Target, a bacterial STAS domain-containing protein (possibly a single domain of it): MIERSADRLNVSGAMVMDNARVLLGEGCAQMTKGDVVFDLSAVAEADSSAVAVMLGWLRHAVRIGAKVSFSGVPAGVLSLAELYGITALLPQA

Starting minibinder, 91 residues: SELAKELIAELREKFGGKHPEVDEFIEDFEEFLEENPEADDPEELYELIREHYVEEFEEEEEELDLEELFYYDTIYLYALSKLEAAMAAAQ

Folding the sequences together gives this model.
């Protein structure tokens, strides 16, 4: 679930394969030009699809001219990003 | 252009040989750059690649599964990131 407050998109619940396409679409639909922070501190469960969704949000940011960063990224997600060699592609606030 | 060749070499070094789909996307990207040899500085390459990545891909993005999108996004976001760093260093 994604709820926007000012320039923050607050992600909660799970980021797993079953809901990855929905989360991708919700984040892209609520993203605006300028600075946006995806706050993942309320994400309770995540699998490898979370990293793919985050990159998809970054693709949309490139498309619309938004500047995206992430806060509160779960340690398991950061470990997966490190395993894939893409931690540098995920700007952290 | 030599900057484009350097970029492809870096992508192959970091991501190449790990998965057939990644290698295929890198080859397609290399072919695209070879078709546009006049883009030779970081700013020109950035805009060329950005437009290709987010405007020309739009229809294909609905046809790819999440794993394919992950590989595609990795390649292009990495390329754009390297060019942003190069533009910043030119100041």
């Amino acid at each position: 679930m994604i709820e926007r407050s000012a320039d923050r998109l607050n992600v909660s619940g799970a980021m797993v394969m079953d809901n990855a396409r929905v989360l991708l679409g919700e984040g892209c639909a609520q993203m605006t030009k300028g600075d946006v922070v995806f706050d993942l501190s309320a994400v309770a469960e995540a699998d490898s699809s979370a990293v793919a969704v985050m990159l998809g949000w970054l693709r949309h940011a490139v498309r619309i001219g938004a500047k995206v960063s992430f806060s509160g990224v779960p340690a398991g997600v950061l470990s997966l990003a490190e395993l894939y060699g893409i931690t540098a592609l995920l700007p952290q606030a | 252009s030599e900057l484009a060749k350097e970029l492809i070499a870096e992508l192959r070094e970091k991501f190449g040989g790990k998965h057939p789909e990644v290698d295929e996307f890198i080859e397609d990207f290399e072919e695209f750059l070879e078709e546009n040899p006049e883009a030779d500085d970081p700013e020109e390459l950035y805009e060329l690649i950005r437009e290709h990545y987010v405007e020309e891909f739009e229809e294909e993005e609905e046809e790819l599964d999440l794993e394919e999108l992950f590989y595609y996004d990795t390649i292009y976001l990495y390329a754009l990131s390297k060019l942003e760093a190069a533009m910043a260093a030119a100041q």

The target site is mostly helical. It combines a nonpolar surface, including M17, A52, L55, L58, V62, Y84, I86 and L89, with the positively charged R21, R59 and R63. Every structure and outcome here is computed, and none comes from a binding measurement. Each mutant is compared with its parent, the best design so far, and all substitutions are in the binder.

Problem: K14 hydrogen-bonds to the target's G85 backbone, L69 grazes target R21 and R59, and F70 lies against target A52, L55, Y84 and I86. What does K14→R + L69→F + F70→P do?

Solution: It is predicted to weaken binding greatly. The binder shifts, and although F69 reaches target L55 and Y84, P70 retains only L55. Proline removes the aromatic ring and probably distorts helix 4.

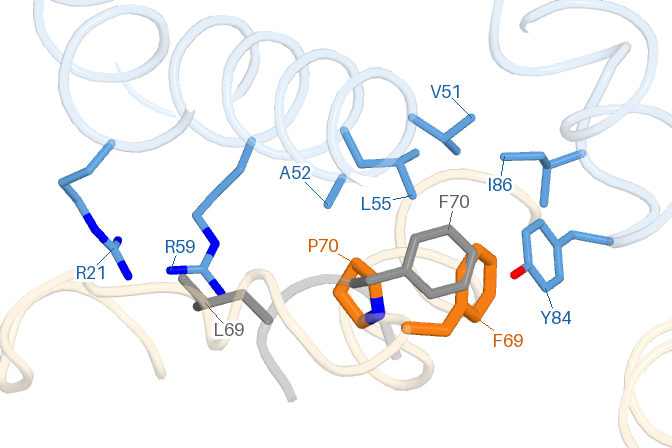
F70→P and L69→F, with old side chains in gray, new ones in orange and target residues, including A52, L55 and Y84, in blue. Here and below, any dashes link polar atoms that lie close in one sampled model; the text goes by what most predictions agree on, which may be fewer bonds.

Problem: K14 bonds to target G85, R50 rests on target V62, and Y78 meets target L89. How does K14→T + R50→W + Y78→M fare?

Solution: The mutant ranks far worse. W50 and M78 keep the same partners, but T14 loses the hydrogen bond and binder L80 leaves target V62. No single cause can be isolated.

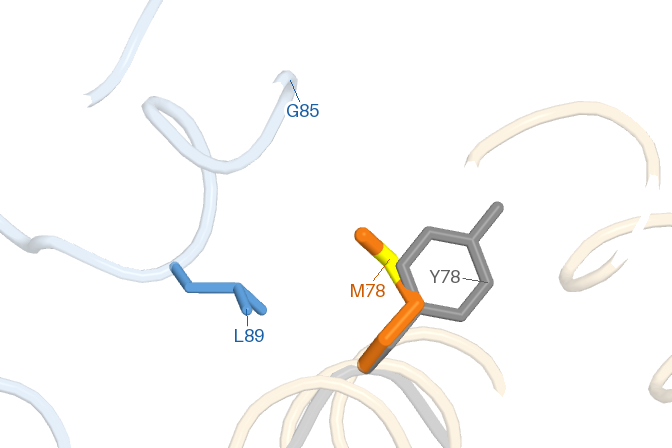
Y78→M, shown with target G85 and L89.

Problem: D65 brushes target R21, F70 covers the patch around target L55, and D73 touches L55 while forming a salt bridge with target R59. What follows from D65→M + F70→M + D73→S?

Solution: Affinity is expected to fall sharply. The binder cannot be placed reliably, perhaps because an aromatic anchor and a charge pair disappear together.

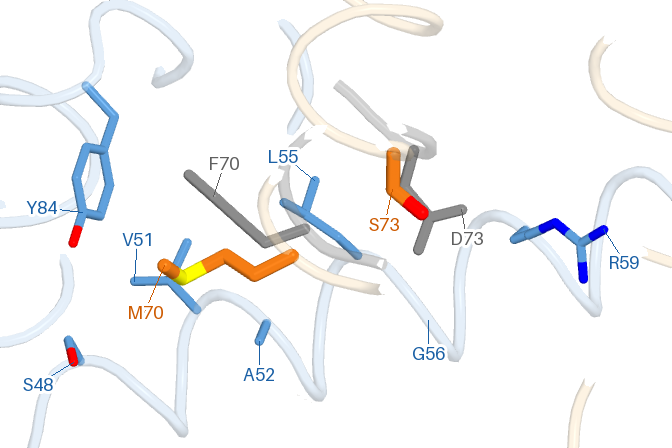
F70→M and D73→S, with target A52, L55, R59 and Y84.

Problem: L66 sits against target M17, S49 and A52, between the peripheral D65 and the broadly engaged F70. What about D65→Y + L66→S + F70→E?

Solution: This is a much poorer predicted binder. In a shifted pose, Y65 gains target A20, R21 and A52, but S66 disengages and E70 loses target Y84 and I86. Polar side chains probably suit this greasy surface badly.

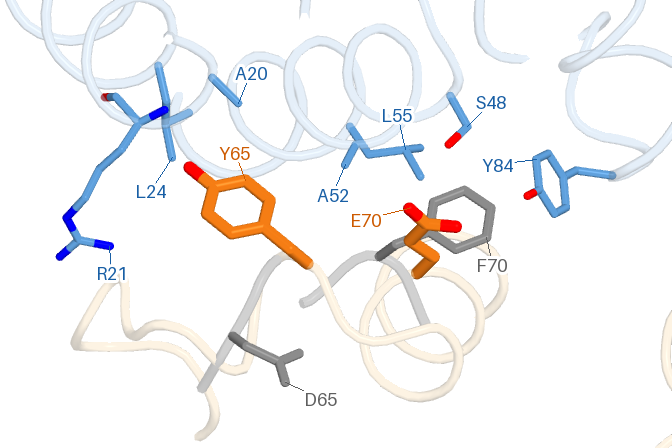
F70→E and D65→Y, with target A20, R21, A52 and L55.

Problem: Y53 leans on target R59, E61 pairs with target R59 and R63, and L77 contacts target L55 and L58. How does Y53→W + E61→Y + L77→W compare?

Solution: It is predicted to bind far more weakly. W77 adds target V62, L89 and P91, yet the E61 salt bridges vanish and binder F70, D73 and L80 each lose contact area. The added bulk may displace these neighbours.

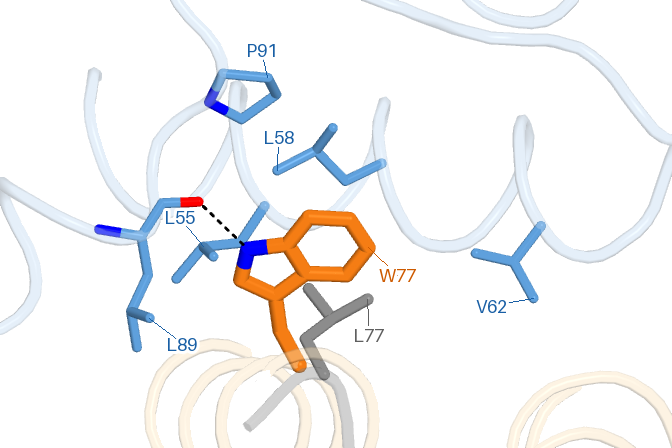
L77→W among target L55, L58, V62, L89 and P91.

Problem: E58 skims target R63, L66 touches target M17, S49 and A52, and D73 engages target L55 and R59. What comes of E58→R + L66→Y + D73→E?

Solution: The combination ranks much worse. Y66 hydrogen-bonds to target S49 but loses M17, while E73 keeps the salt bridge but leaves target L55. The polar contacts apparently do not make up for the lost packing.

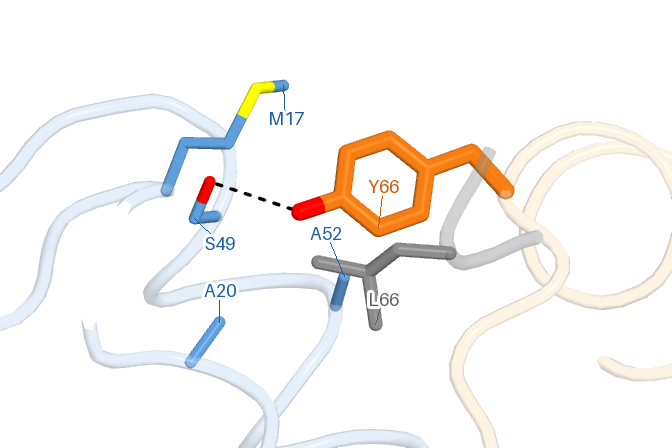
L66→Y beside target M17, A20, S49 and A52.

Problem: Y72 and I75 have no stable target partner, and Y78 rests on target L89. What does Y72→F + I75→V + Y78→F do?

Solution: It is predicted to strengthen binding, and this mutant becomes the parent. F78 keeps target L89, and F72 grazes target R59. Elsewhere, binder F57 meets R59 and E58 pairs with target R63, while binder K14 and V54 lose their hydrogen bonds. A subtle repositioning may explain the gain, which cannot be assigned to one substitution.

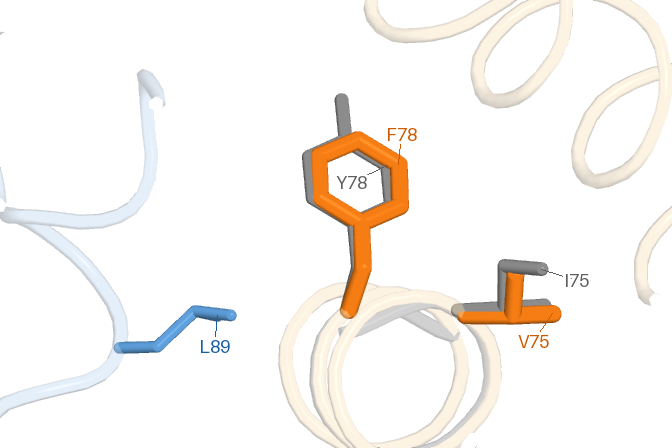
Y78→F and I75→V, with target L89.

Problem: F15 contacts target I86, R50 contacts target V62, and T74 lightly brushes target L55, I86 and L89. How does F15→Q + R50→V + T74→M fare?

Solution: It is expected to reduce affinity greatly. M74 reaches target I86 as Q15 nearly lets go, and V50 stays on target V62. Losing the ring at 15 or the long arginine at 50 may be responsible.

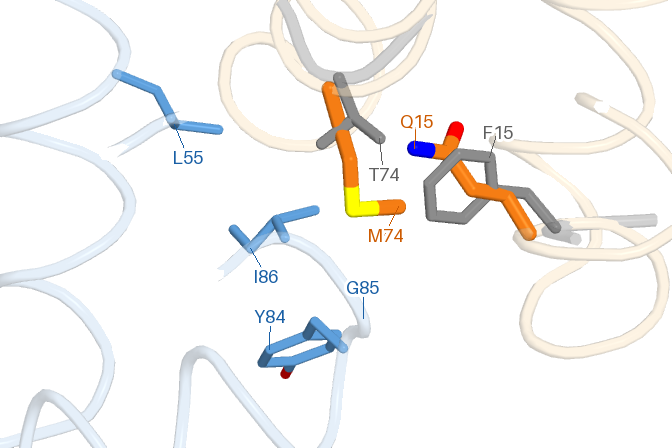
T74→M and F15→Q, with target L55, Y84, G85 and I86.

Problem: In this parent, V54 touches target R63, E61 only grazes target R21, and the L64 backbone hydrogen-bonds to R21. What is the effect of V54→I + E61→G + L64→M?

Solution: The mutant is predicted to bind more tightly and becomes the parent. I54 spans target V62 and R63, M64 keeps the backbone bond, and G61 makes no lasting contact. Isoleucine's extra carbon may improve the fit, and E61 has no salt bridges left to lose.

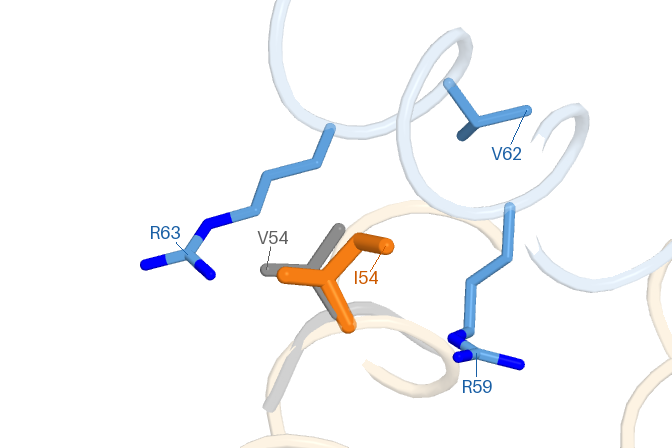
V54→I near target R59, V62 and R63.

Problem: E56 and A85 lack steady target contacts, and S81 just reaches target L89. What happens with E56→Q + S81→L + A85→E?

Solution: Predicted binding is about the same, so the parent stays. L81 settles against target A88 and L89, but this extra packing brings no evident net benefit.

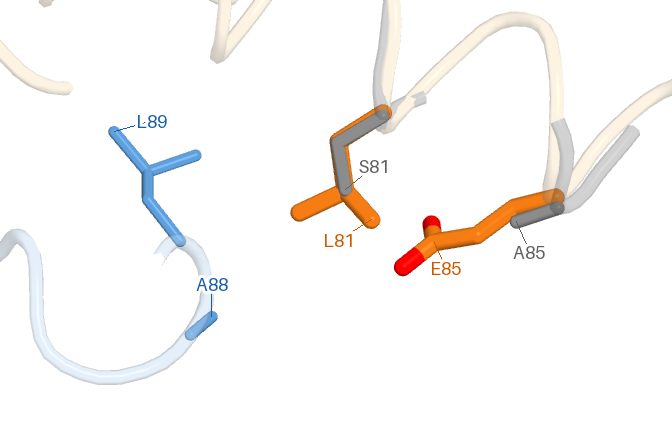
S81→L and A85→E, with target A88 and L89.

Problem: K14 lies against target G85, I54 against target V62 and R63, and L66 against target M17, S49 and A52. How does K14→Y + I54→W + L66→W compare?

Solution: It ranks worse. W66 spreads over more of the target, including A20, L24 and V53, but leaves S49. Y14 disengages and W54 loses target V62, so the larger rings may fit less well overall.

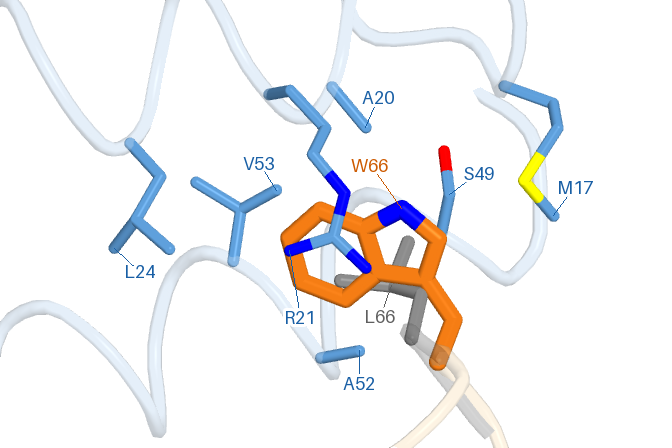
L66→W among target M17, A20, R21, L24, A52 and V53.

Problem: Y53 rests on target R59, while L7 and L83 have no consistent target partner. What does L7→I + Y53→M + L83→A change?

Solution: Expected affinity is essentially unchanged, and the parent is kept. M53 contacts target R59 and V62, while binder I54 loses V62. Position 53 seems not to require a ring.

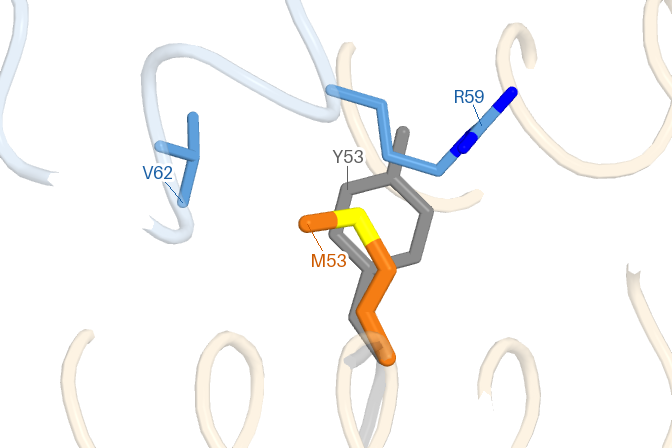
Y53→M beside target R59 and V62.

Problem: The M64 backbone bonds to target R21, T74 skims target L55, I86 and L89, and L77 meets target L55 and L58. What about M64→W + T74→V + L77→Y?

Solution: The result is a poorer predicted binder. The backbone bond survives and V74 contacts target I86, but Y77 trades target L55 for V62 and L89. As with tryptophan, a large ring at 77 may fit less well than leucine.

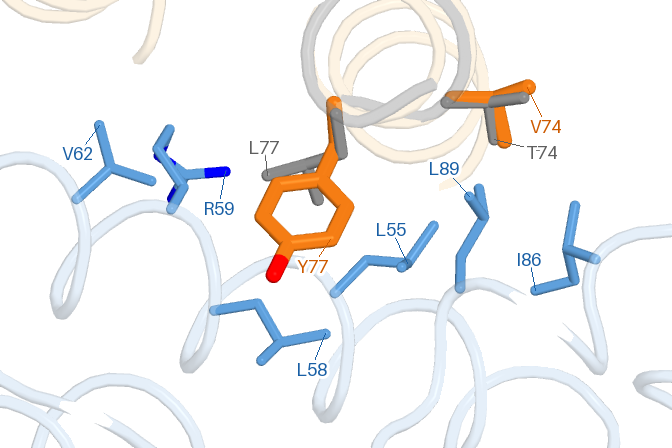
L77→Y and T74→V, with target L55, L58, V62, I86 and L89.

Problem: F57 lies along target R59, L69 brushes target R21 and R59, and F78 touches target L89. How does F57→E + L69→F + F78→L fare?

Solution: Binding is predicted to weaken greatly. E57 forms salt bridges with target R59 and R63, yet I54 loses target V62 and M64 its bond to target R21. Exposed charge pairs may not repay the loss of aromatic packing.

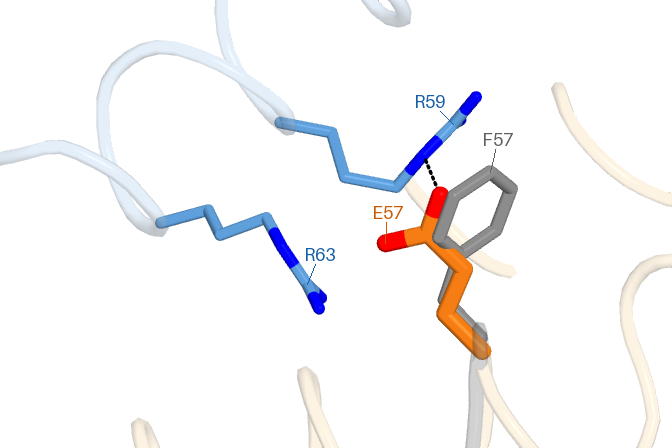
F57→E, with target R59 and R63.

Problem: Y53 contacts target R59, F70 covers target V51, A52, L55, Y84 and I86, and L80 meets target V62. What results from Y53→L + F70→Y + L80→K?

Solution: This mutant ranks far worse. Y70 retains only target A52 and L55, suggesting that the patch accommodates even a hydroxyl poorly. K80 also brings a charge near the target's nonpolar V62, which may add to the cost.

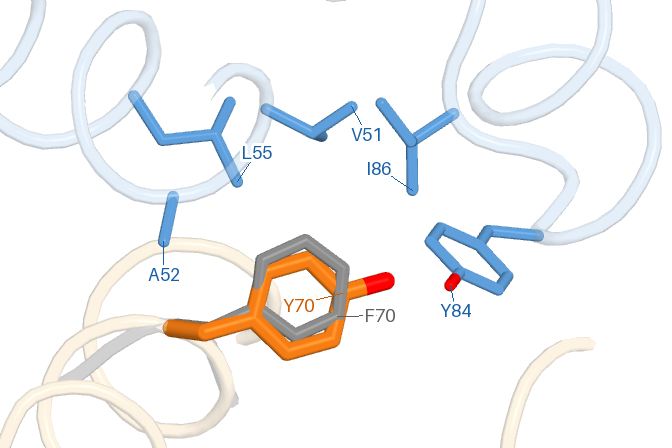
F70→Y among target V51, A52, L55, Y84 and I86.

Problem: L66 touches target M17, S49 and A52, F72 grazes target R59, and F78 rests on target L89. What does L66→Q + F72→L + F78→Y do?

Solution: It is expected to reduce affinity sharply. Q66 loses target S49, M64 its bond to target R21, and F70 its contact with target V51. Y78 still meets L89. A polar amide at 66 may unsettle this end of the interface, though the other substitutions could contribute.

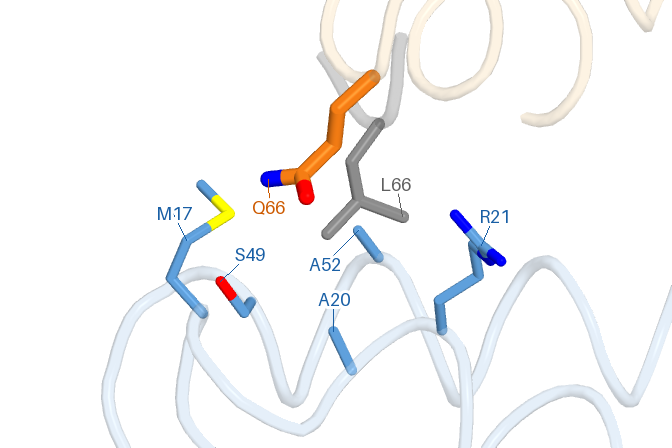
L66→Q beside target M17, R21, S49 and A52.

The best design overall ranks better than the start and carries V54→I + E61→G + L64→M + Y72→F + I75→V + Y78→F.

Its sequence: SELAKELIAELREKFGGKHPEVDEFIEDFEEFLEENPEADDPEELYELIREHYIEEFEEEGEEMDLEELFYFDTVYLFALSKLEAAMAAAQ

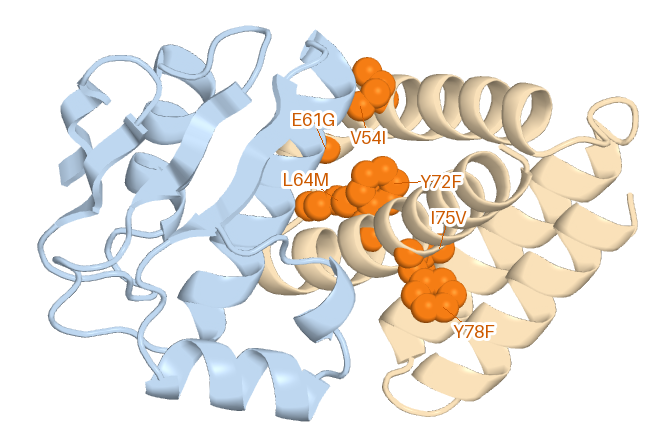
The final complex, with the target in pale blue, the binder in pale orange and side chains that differ from the start as orange spheres.

The predictions favor a binder whose helix 4 lays closely fitted nonpolar side chains across the target: L66 on M17 and A52, F70 on the patch around L55, Y84 and I86, L77 on L55 and L58, F78 on L89, and L80 on V62. From helix 1, F15 also covers target I86.

Around the target's arginines, they favor packing combined with polar bonds. Binder D73 pairs with target R59, which is flanked by F57 and a tyrosine or methionine at 53. Binder E58 and I54 engage target R63, R50 bonds to the target backbone at V62 and R63, and the backbone at 64 bonds to target R21.

Because the substitutions come in groups, the cautions are inferences. The predictions argue against replacing F70, placing polar or bulky residues at 66, and putting large rings at 77. They also disfavor new contacts or salt bridges that come at the expense of the existing nonpolar fit.